# Mutations in a minibinder against a DUF4936 family protein

The target is a DUF4936 family protein from Craterilacuibacter.

Target sequence: MTSLYIYYRPPQATAKLAQKISAMQAALAQESGIQGQLLRRCDDANTWMEVYPGIKQREVFGQALAQLLACHGLDEACGERHAEWFEYWPLEGTED

Starting binder: GYREELTERDRRRVERLARSMVEAMGPEALEDERRVRSAIEALYLFIGRGYEREAFARVARRRLEEVYEELLREAQ

The two are predicted to dock like this:
């Protein structure tokens, strides 16, 4: 299981853009079960972070997210999206 | 072995996701073929991967168009 963290600085960091991203995240959640979050950096409100926890097939999810961005007209609105993939580390379960 | 006809369950899933997508994209989004193709591909990646690709795409496109027309009627 993996989590995807995407951060960027949109050229125009507007509430309307944030609402569009949230709407895309709601559509994604309906079929994937993965509820995304949209966050702002505490010391720089123009730096945003999307978080997607509990991804089972990272390549499929990444491709689906890219297509949702495109169909929602968001593929250029965010600027350069920086993606980082993290895996869950089940420290207590690894010794059994 | 890919299927060509959607199960009733997957048909309902396509209808629900298509509705969410059309509502979020706004009334003019389906006039942009690039956005339509991206919507179809997203539907395929979430729901259609067990189906023959072109058969699924035809159904997905039809469902997107039907949902759009439904939402226009409901707005009147």
């Amino acid at each position: 299981m993996t989590s995807l963290y995407i951060y960027y600085r949109p050229p125009q960091a507007t509430a309307k853009l944030a609402q569009k991203i949230s709407a895309m995240q709601a559509a994604l959640a309906q079929e994937s079960g993965i509820q995304g979050q949209l966050l702002r950096r505490c010391d720089d409100a123009n730096t945003w972070m999307e978080v997607y926890p509990g991804i089972k097939q990272r390549e499929v999810f990444g491709q689906a997210l890219a297509q949702l961005l495109a169909c929602h007209g968001l593929d250029e609105a965010c600027g350069e999206r920086h993606a980082e993939w993290f895996e869950y580390w089940p420290l207590e379960g690894t010794e059994d | 072995g890919y299927r060509e006809e959607l199960t009733e369950r997957d048909r309902r899933r396509v209808e629900r996701l298509a509705r969410s997508m059309v509502e979020a994209m706004g009334p003019e989004a389906l006039e942009d073929e690039r956005r339509v193709r991206s919507a179809i591909e997203a539907l395929y990646l979430f729901i259609g991967r067990g189906y023959e690709r072109e058969a699924f795409a035809r159904v997905a496109r039809r469902r997107l168009e039907e949902v759009y027309e439904e939402l226009l009627r409901e707005a009147q």

All structures and changes in binding described here are computed predictions, not measurements.

Round 1. Leu17Phe enlarges a residue in the binder's first helix that rests against target Ala27 and Glu31. The predicted verdict is stabilizing for binding, and the variant becomes the working design. Phe17 touches the same two residues, while binder Arg13 loses some contact with Glu31. The ring may fill the space more fully, though no new partner accounts for the gain.

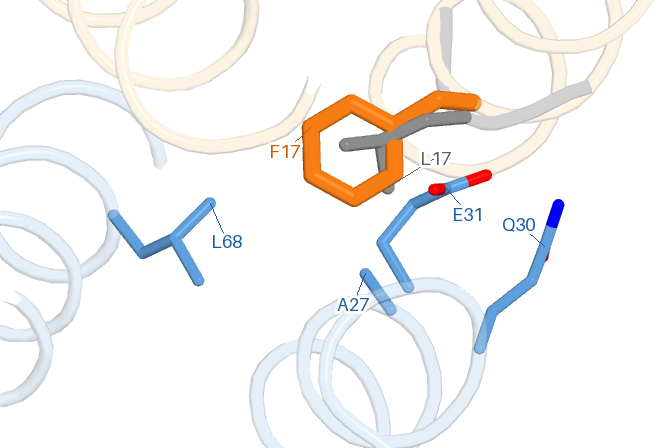
Leu17Phe beside target Ala27, Gln30, Glu31 and Leu68, with the old side chain gray, the new one orange and target residues blue. In every panel, a dashed line is a polar contact in that particular model; the text follows the consensus of the predictions, so the two can differ.

Round 2. Ser38Asn and Phe46Leu alter the binder's third helix. Ser38 hydrogen-bonds to target Gln67 and touches Ala70 and Cys71; Phe46 lies among target Leu28, Glu31, Ser32, Ala64 and Leu68. Carrying both, the binder is predicted to bind better than the working design, and both are kept. Asn38 preserves the serine's contacts, and Leu46 gives up Ser32 and Leu68. Binder Phe17 shifts to target Cys71, and binder Ser20 gains a hydrogen bond to target His72. The helices may settle more favorably, but neither mutation can be credited alone.

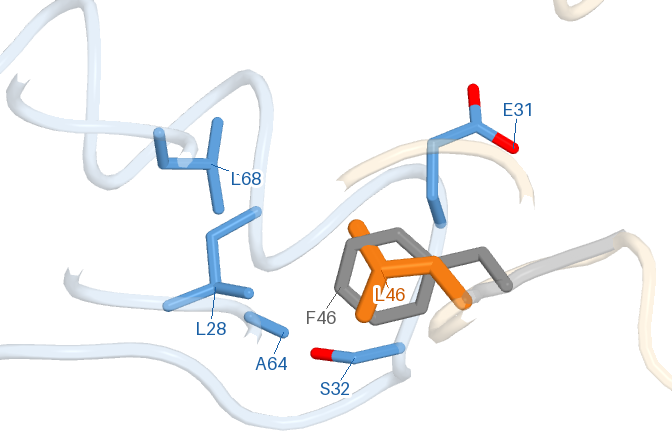
Phe46Leu among target Leu28, Glu31, Ser32, Ala64 and Leu68.

Round 3. Arg16Gln replaces a first-helix arginine that hydrogen-bonds to target Gln30 and forms a salt bridge with Glu31. Compared with the working design, it produces much looser predicted binding and is discarded. No reliable bound arrangement emerges. Glutamine can still form hydrogen bonds but is shorter and uncharged, which suggests that arginine's reach and positive charge matter beside Glu31.

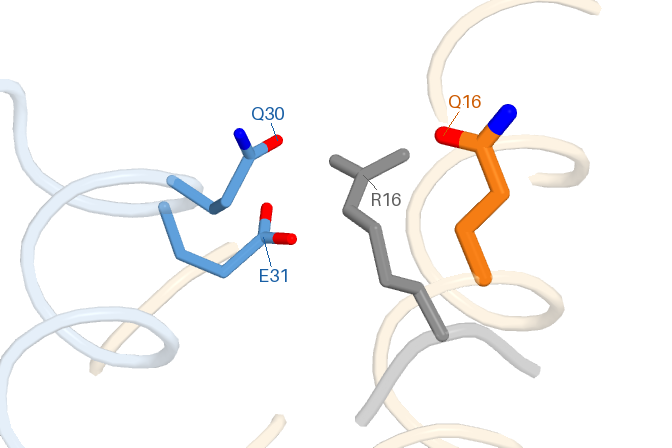
Arg16Gln near target Gln30 and Glu31, overlaid on the earlier design's pose.

Round 4. Arg16Tyr, Arg34Leu and Glu41Arg change three charged residues. Binder Arg16 and Arg34 form salt bridges with target Glu31 and Asp75, respectively, and binder Glu41 leans on target Gln67. The variant's modelled grip loosens sharply, so it is dropped. Its placement is uncertain. Two salt bridges become impossible, although the previous round suggests that losing Arg16 could suffice.

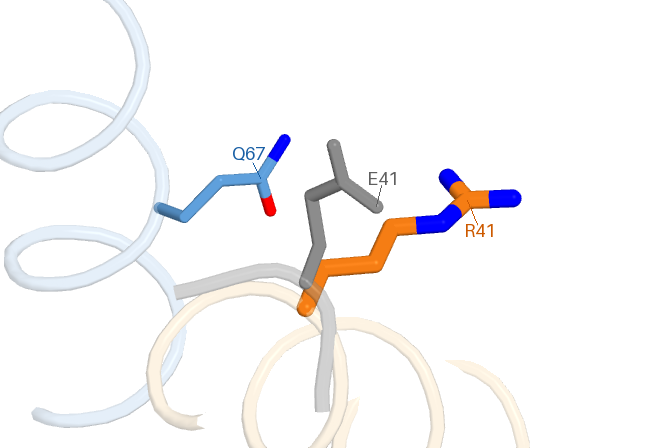
Glu41Arg beside target Gln67, overlaid on the earlier design's pose.

Round 5. Met25Gln, Ala39Met and Leu46Tyr are introduced together. Binder Met25 touches target His72 and Gly73, Ala39 meets target Cys71, and Leu46 sits against target Leu28, Glu31 and Ala64. Predicted binding is far worse than that of the working design, which stands. No dependable complex is found. Methionine may crowd Cys71, or the tyrosine hydroxyl may suit a largely nonpolar patch poorly.

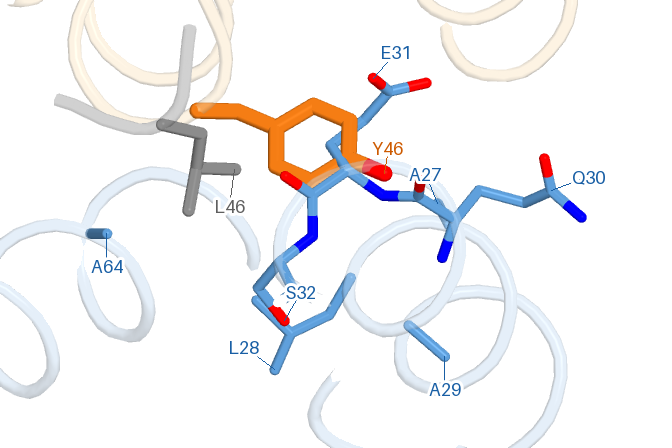
Leu46Tyr near target Leu28, Glu31, Ser32 and Ala64, overlaid on the earlier design's pose.

Round 6. Met21Asp changes a first-helix residue touching target Cys71, and Arg35Gln a third-helix residue that bonds to the backbone of target Ala70 and pairs with Asp75. The pair is computed to be strongly destabilizing for binding and is rejected. The binder has no well-defined position. Plausibly, a carboxylate is costly against Cys71, while neutral glutamine cannot replace the salt bridge.

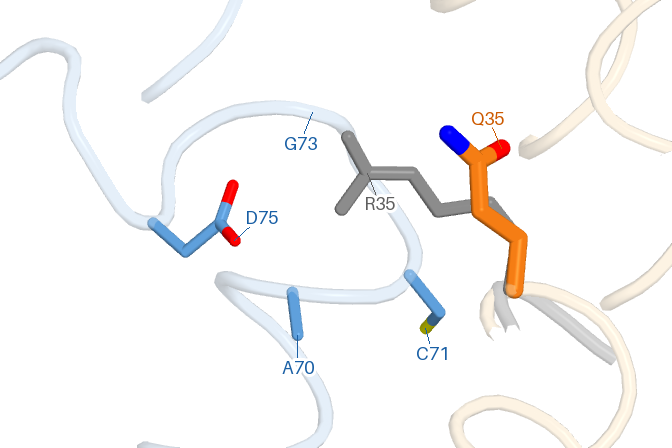
Arg35Gln near target Ala70, Cys71, Gly73 and Asp75, overlaid on the earlier design's pose.

Round 7. Ile47Trp lies in the loop after the binder's third helix, where isoleucine only grazes target Glu31. With it, the binder is expected to bind better than the working design, and the mutation is carried forward. Trp47 both lies against Glu31 and hydrogen-bonds to it, so the indole's broad face and NH donor probably explain the gain. Binder Phe17 also regains target Ala27 and Glu31, although the Arg13 salt bridge and the Ser20 hydrogen bond are lost.

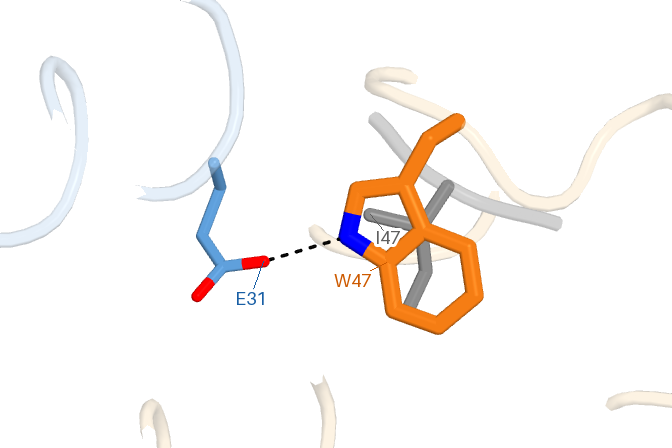
Ile47Trp beside target Glu31.

Round 8. Phe17Leu restores the binder's original residue, replacing a ring that now spans target Ala27, Glu31, Leu68 and Cys71. It produces much looser predicted binding, and the working design keeps phenylalanine. Leu17 reaches only Leu68, and the hydrogen bond from binder Asn38 to target Gln67 disappears. In this setting, the smaller side chain seems to leave the interface underfilled.

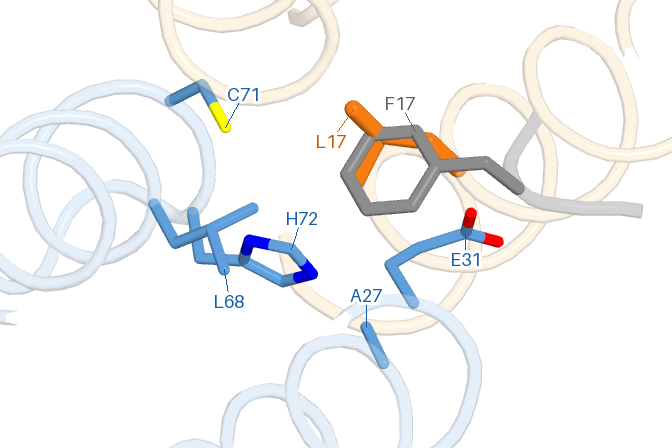
Phe17Leu among target Ala27, Glu31, Leu68, Cys71 and His72.

Round 9. Phe17Leu returns with Arg37Glu and Ala55Glu. Phe17 has the same partners as before, while binder Arg37 in the third helix and Ala55 in the fourth make no lasting target contact. The predicted grip tightens, and all three mutations enter the working design. Leu17 touches target Leu68 and Cys71. Binder Arg13 recovers its salt bridge to target Glu31, and binder Arg16 and Ser20 gain hydrogen bonds to target Gln30 and His72. Since Phe17Leu alone was unfavorable, one or both glutamates evidently make the difference. Neither steadily touches the target, so they may act through the binder's charge or helix arrangement.

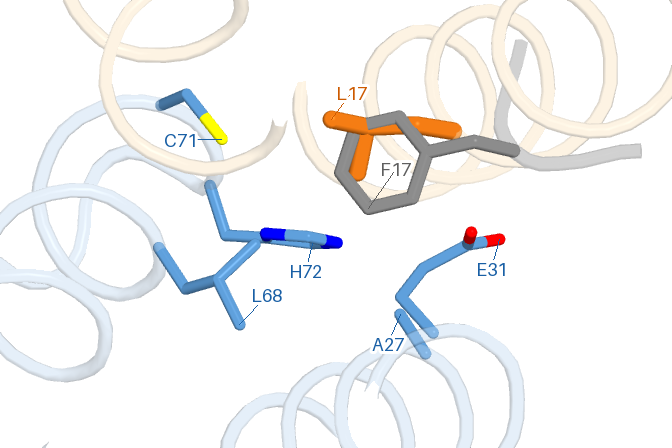
Phe17Leu with target Ala27, Glu31, Leu68, Cys71 and His72.

Round 10. Arg13Gln and Arg16Met replace the two binder arginines paired with target Glu31; Arg16 also bonds to the side chain and backbone of target Gln30. Modelled binding is far worse than that of the working design, and neither is retained. No convincing bound structure results. The likely cause is that Glu31 loses both its charged partners.

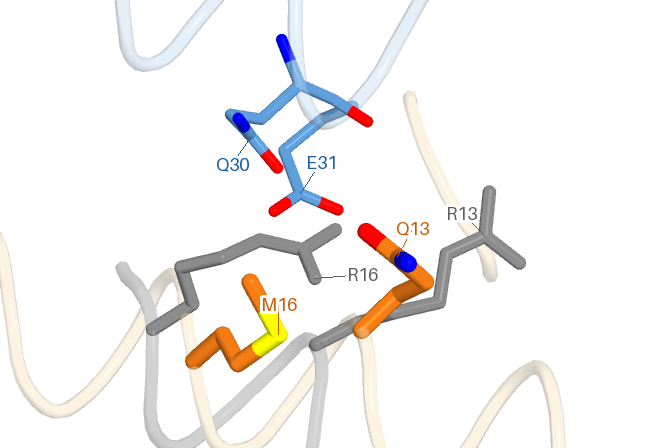
Arg13Gln and Arg16Met near target Gln30 and Glu31, overlaid on the earlier design's pose.

Round 11. Met25Arg and Leu45Lys put charges in place of nonpolar binder residues. Met25 touches target His72 and Gly73, and third-helix Leu45 covers target Val60, Gln63 and Ala64. The prediction is strongly destabilizing for binding, and the variant is set aside. Its docking is unresolved. Neither patch includes an acidic partner, so covering it with a positive side chain is probably costly.

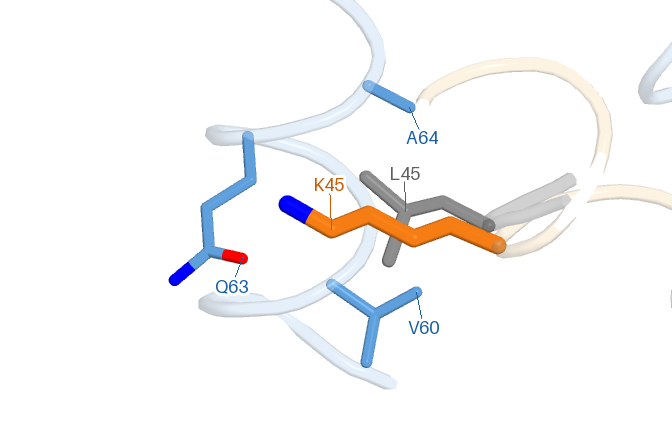
Leu45Lys near target Val60, Gln63 and Ala64, overlaid on the earlier design's pose.

Round 12. Leu17Phe is combined with Glu41Gln and Arg49Ser. Binder Leu17 touches target Leu68 and Cys71, Glu41 touches target Gln67, and the loop residue Arg49 hydrogen-bonds to target Gln57. Carrying these, the binder is predicted to bind far worse than the working design, which is unchanged. Phe17 meets Glu31 and Leu68, and Gln41 keeps Gln67, but Ser49 has no steady partner. The salt bridge from binder Arg35 to target Asp75 also goes. Lost polar contacts are a likelier cause than the ring, which helped earlier, though the mutations are not separated.

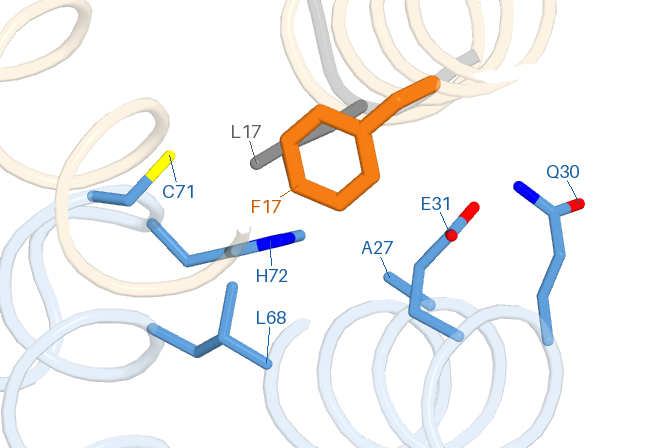
Leu17Phe among target Ala27, Gln30, Glu31, Leu68, Cys71 and His72.

Round 13. Leu43Ala shortens a third-helix residue resting on target Glu31. It produces about equivalent predicted binding, and the working design keeps leucine. Ala43 only brushes Glu31, binder Arg16 loses its hydrogen bonds to target Gln30, and binder Leu17 leaves target Leu68. Bulk at position 43 thus seems dispensable, and Arg16 may matter more for its salt bridge than for those hydrogen bonds.

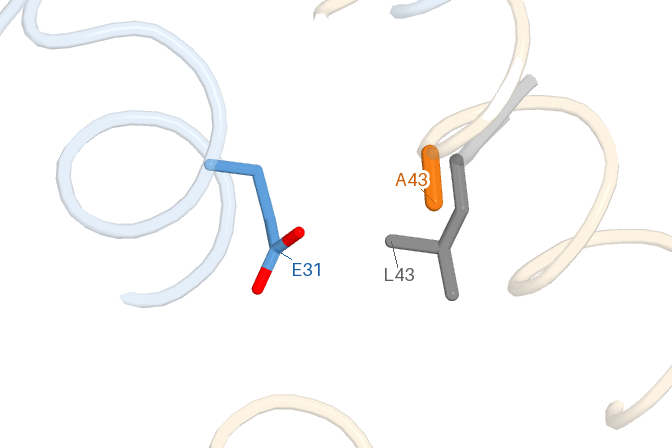
Leu43Ala beside target Glu31.

Round 14. Arg35Val, Leu43Ile and Arg49Tyr come together. Binder Arg35 engages target Asp75 and the Ala70 backbone, Leu43 touches target Glu31, and Arg49 bonds to target Gln57. The computed grip loosens greatly, and the variant is discarded. No trustworthy binding mode appears. Since position 43 tolerates alanine, the lost arginines are the stronger suspects, though branched isoleucine may pose its own problem in a helix.

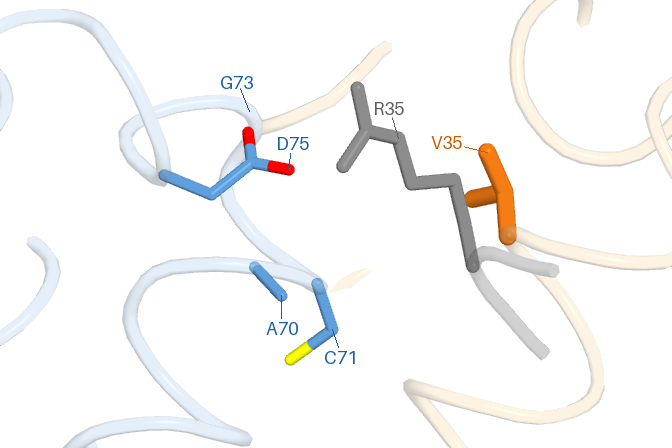
Arg35Val near target Ala70, Cys71, Gly73 and Asp75, overlaid on the earlier design's pose.

Round 15. Arg13Glu, Arg35Gly and Leu45Phe replace the binder's partners for target Glu31, for Ala70 and Asp75, and for Val60, Gln63 and Ala64, respectively. Expected binding is far worse than that of the working design, so none is kept. The complex is poorly defined. Glu13 could repel Glu31, and glycine removes a salt bridge while perhaps weakening the helix; the effect of Phe45 cannot be distinguished.

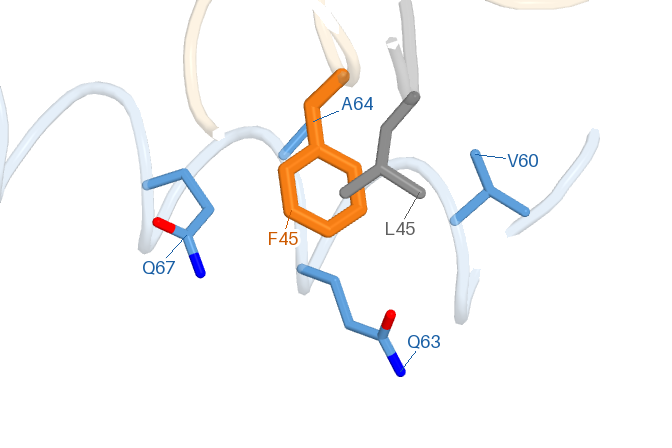
Leu45Phe near target Val60, Gln63, Ala64 and Gln67, overlaid on the earlier design's pose.

Round 16. Leu17Gly, Arg35His and Arg49Glu alter binder residues that meet target Leu68 and Cys71, Ala70 and Asp75, and Gln57, respectively. The set is predicted to be strongly destabilizing for binding and is rejected. The binder cannot be placed with confidence. Glycine presumably leaves a nonpolar gap, while short, mostly neutral histidine is a poor substitute for arginine opposite Asp75.

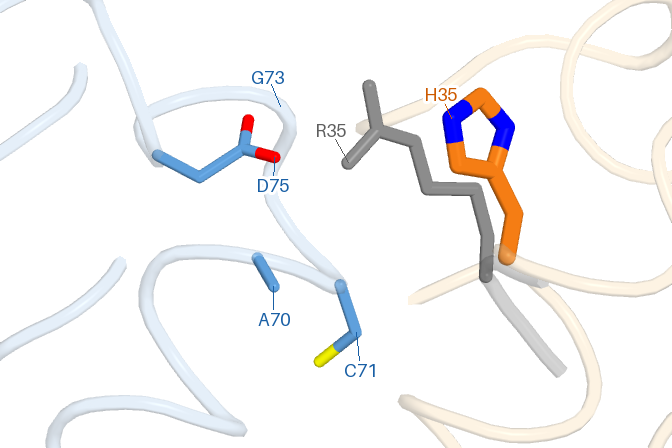
Arg35His near target Ala70, Cys71, Gly73 and Asp75, overlaid on the earlier design's pose.

Round 17. Arg13Ala, Asn38Pro and Leu46Trp are tried together. Binder Arg13 pairs with target Glu31, Asn38 bonds to target Gln67 and touches Ala70 and Cys71, and Leu46 rests on target Leu28 and Ala64. With these, the binder is modelled to bind far worse than the working design, which stays. Ala13 scarcely reaches Glu31, and Pro38 keeps its neighbors but not the hydrogen bond. Trp46 adds contacts with Glu31 and Leu68, but these apparently cannot offset the lost polar bonds or possible helix distortion by proline.

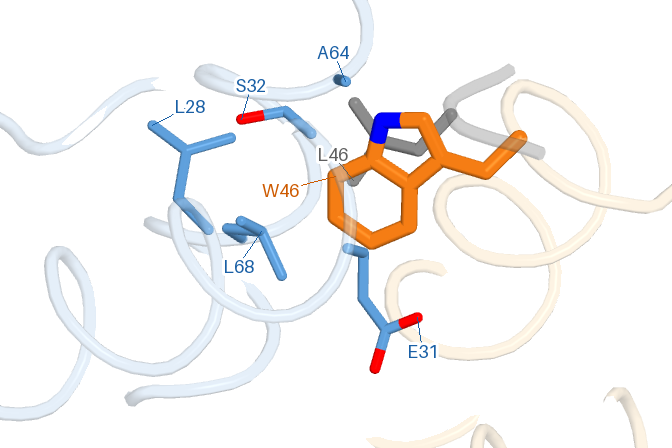
Leu46Trp among target Leu28, Glu31, Ser32, Ala64 and Leu68.

Round 18. Arg16Tyr and Leu17His change adjacent binder residues, the first bonded to target Gln30 and Glu31, the second touching target Leu68 and Cys71. They produce much looser predicted binding and are dropped. No reliable complex emerges. This fits the other replacements of Arg16, all of which remove its charge, and polar histidine may also suit Leu68 poorly.

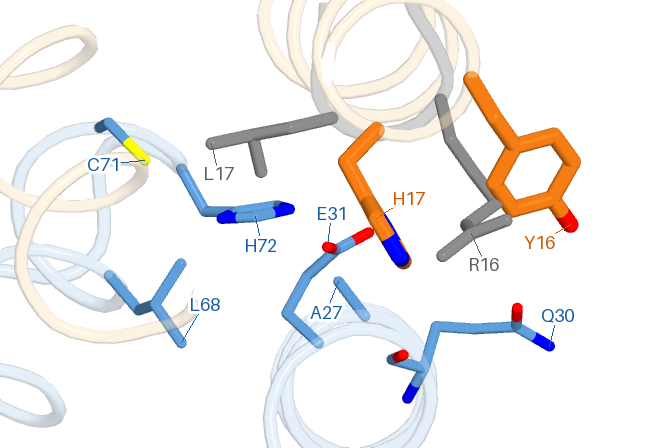
Arg16Tyr and Leu17His near target Gln30, Glu31, Leu68 and Cys71, overlaid on the earlier design's pose.

Round 19. Arg13Tyr replaces a binder salt bridge to target Glu31, and Leu46Val shortens the residue against target Leu28 and Ala64. The predicted grip loosens sharply, and the working design stands. The bound arrangement is uncertain. Tyrosine lacks the charge, and valine may fall short of the nonpolar patch; either could contribute.

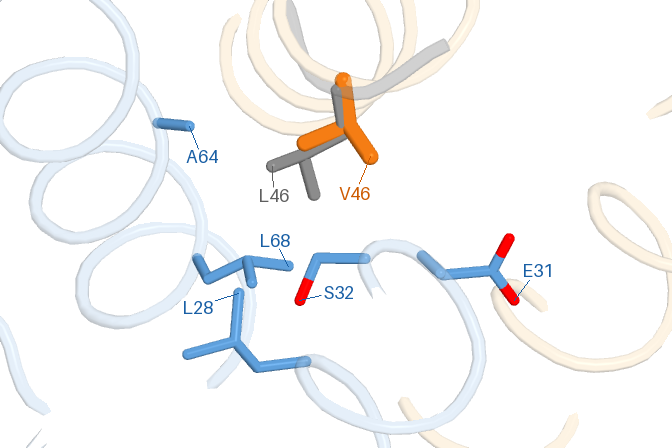
Leu46Val near target Leu28, Glu31, Ser32, Ala64 and Leu68, overlaid on the earlier design's pose.

The best design overall comes from round 9. It carries Arg37Glu, Ser38Asn, Phe46Leu, Ile47Trp and Ala55Glu, with position 17 back at leucine. It is predicted to bind far better than the starting binder, and its interface is modelled with confidence.

Final binder: GYREELTERDRRRVERLARSMVEAMGPEALEDERRVENAIEALYLLWGRGYEREEFARVARRRLEEVYEELLREAQ

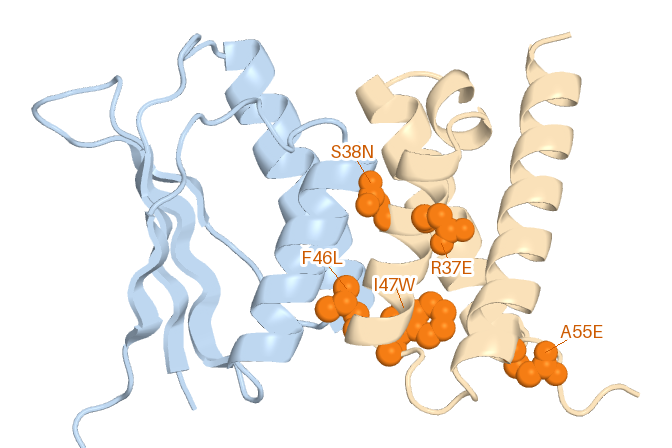
The final complex, with the target pale blue, the binder pale orange and side chains that differ from the start as orange spheres.

The predictions favor a binder that surrounds target Glu31 with positive charges and hydrogen-bond donors. Single mutations support arginine at binder position 16 and tryptophan at 47. Arginine also appears preferred at 13 for Glu31, at 35 for Asp75 and the Ala70 backbone, and at 49 for Gln57, although these were replaced only alongside other residues. A small polar residue such as Asn38 suits target Gln67.

Between these polar contacts, the predictions favor nonpolar side chains of moderate size: binder Leu45 and Leu46 against target Val60, Ala64 and Leu28, and binder Met21, Met25 and Ala39 around target Cys71 and His72. Position 17 takes leucine or phenylalanine depending on the rest of the binder, including glutamates at 37 and 55 that lie outside the contact surface. Position 43 tolerates alanine. The changes to avoid are above all removing the charge at 16 and, on the weaker evidence of combined mutations, stripping the other interface arginines, placing charges on the nonpolar patches, or putting glycine or proline in the contacting helices.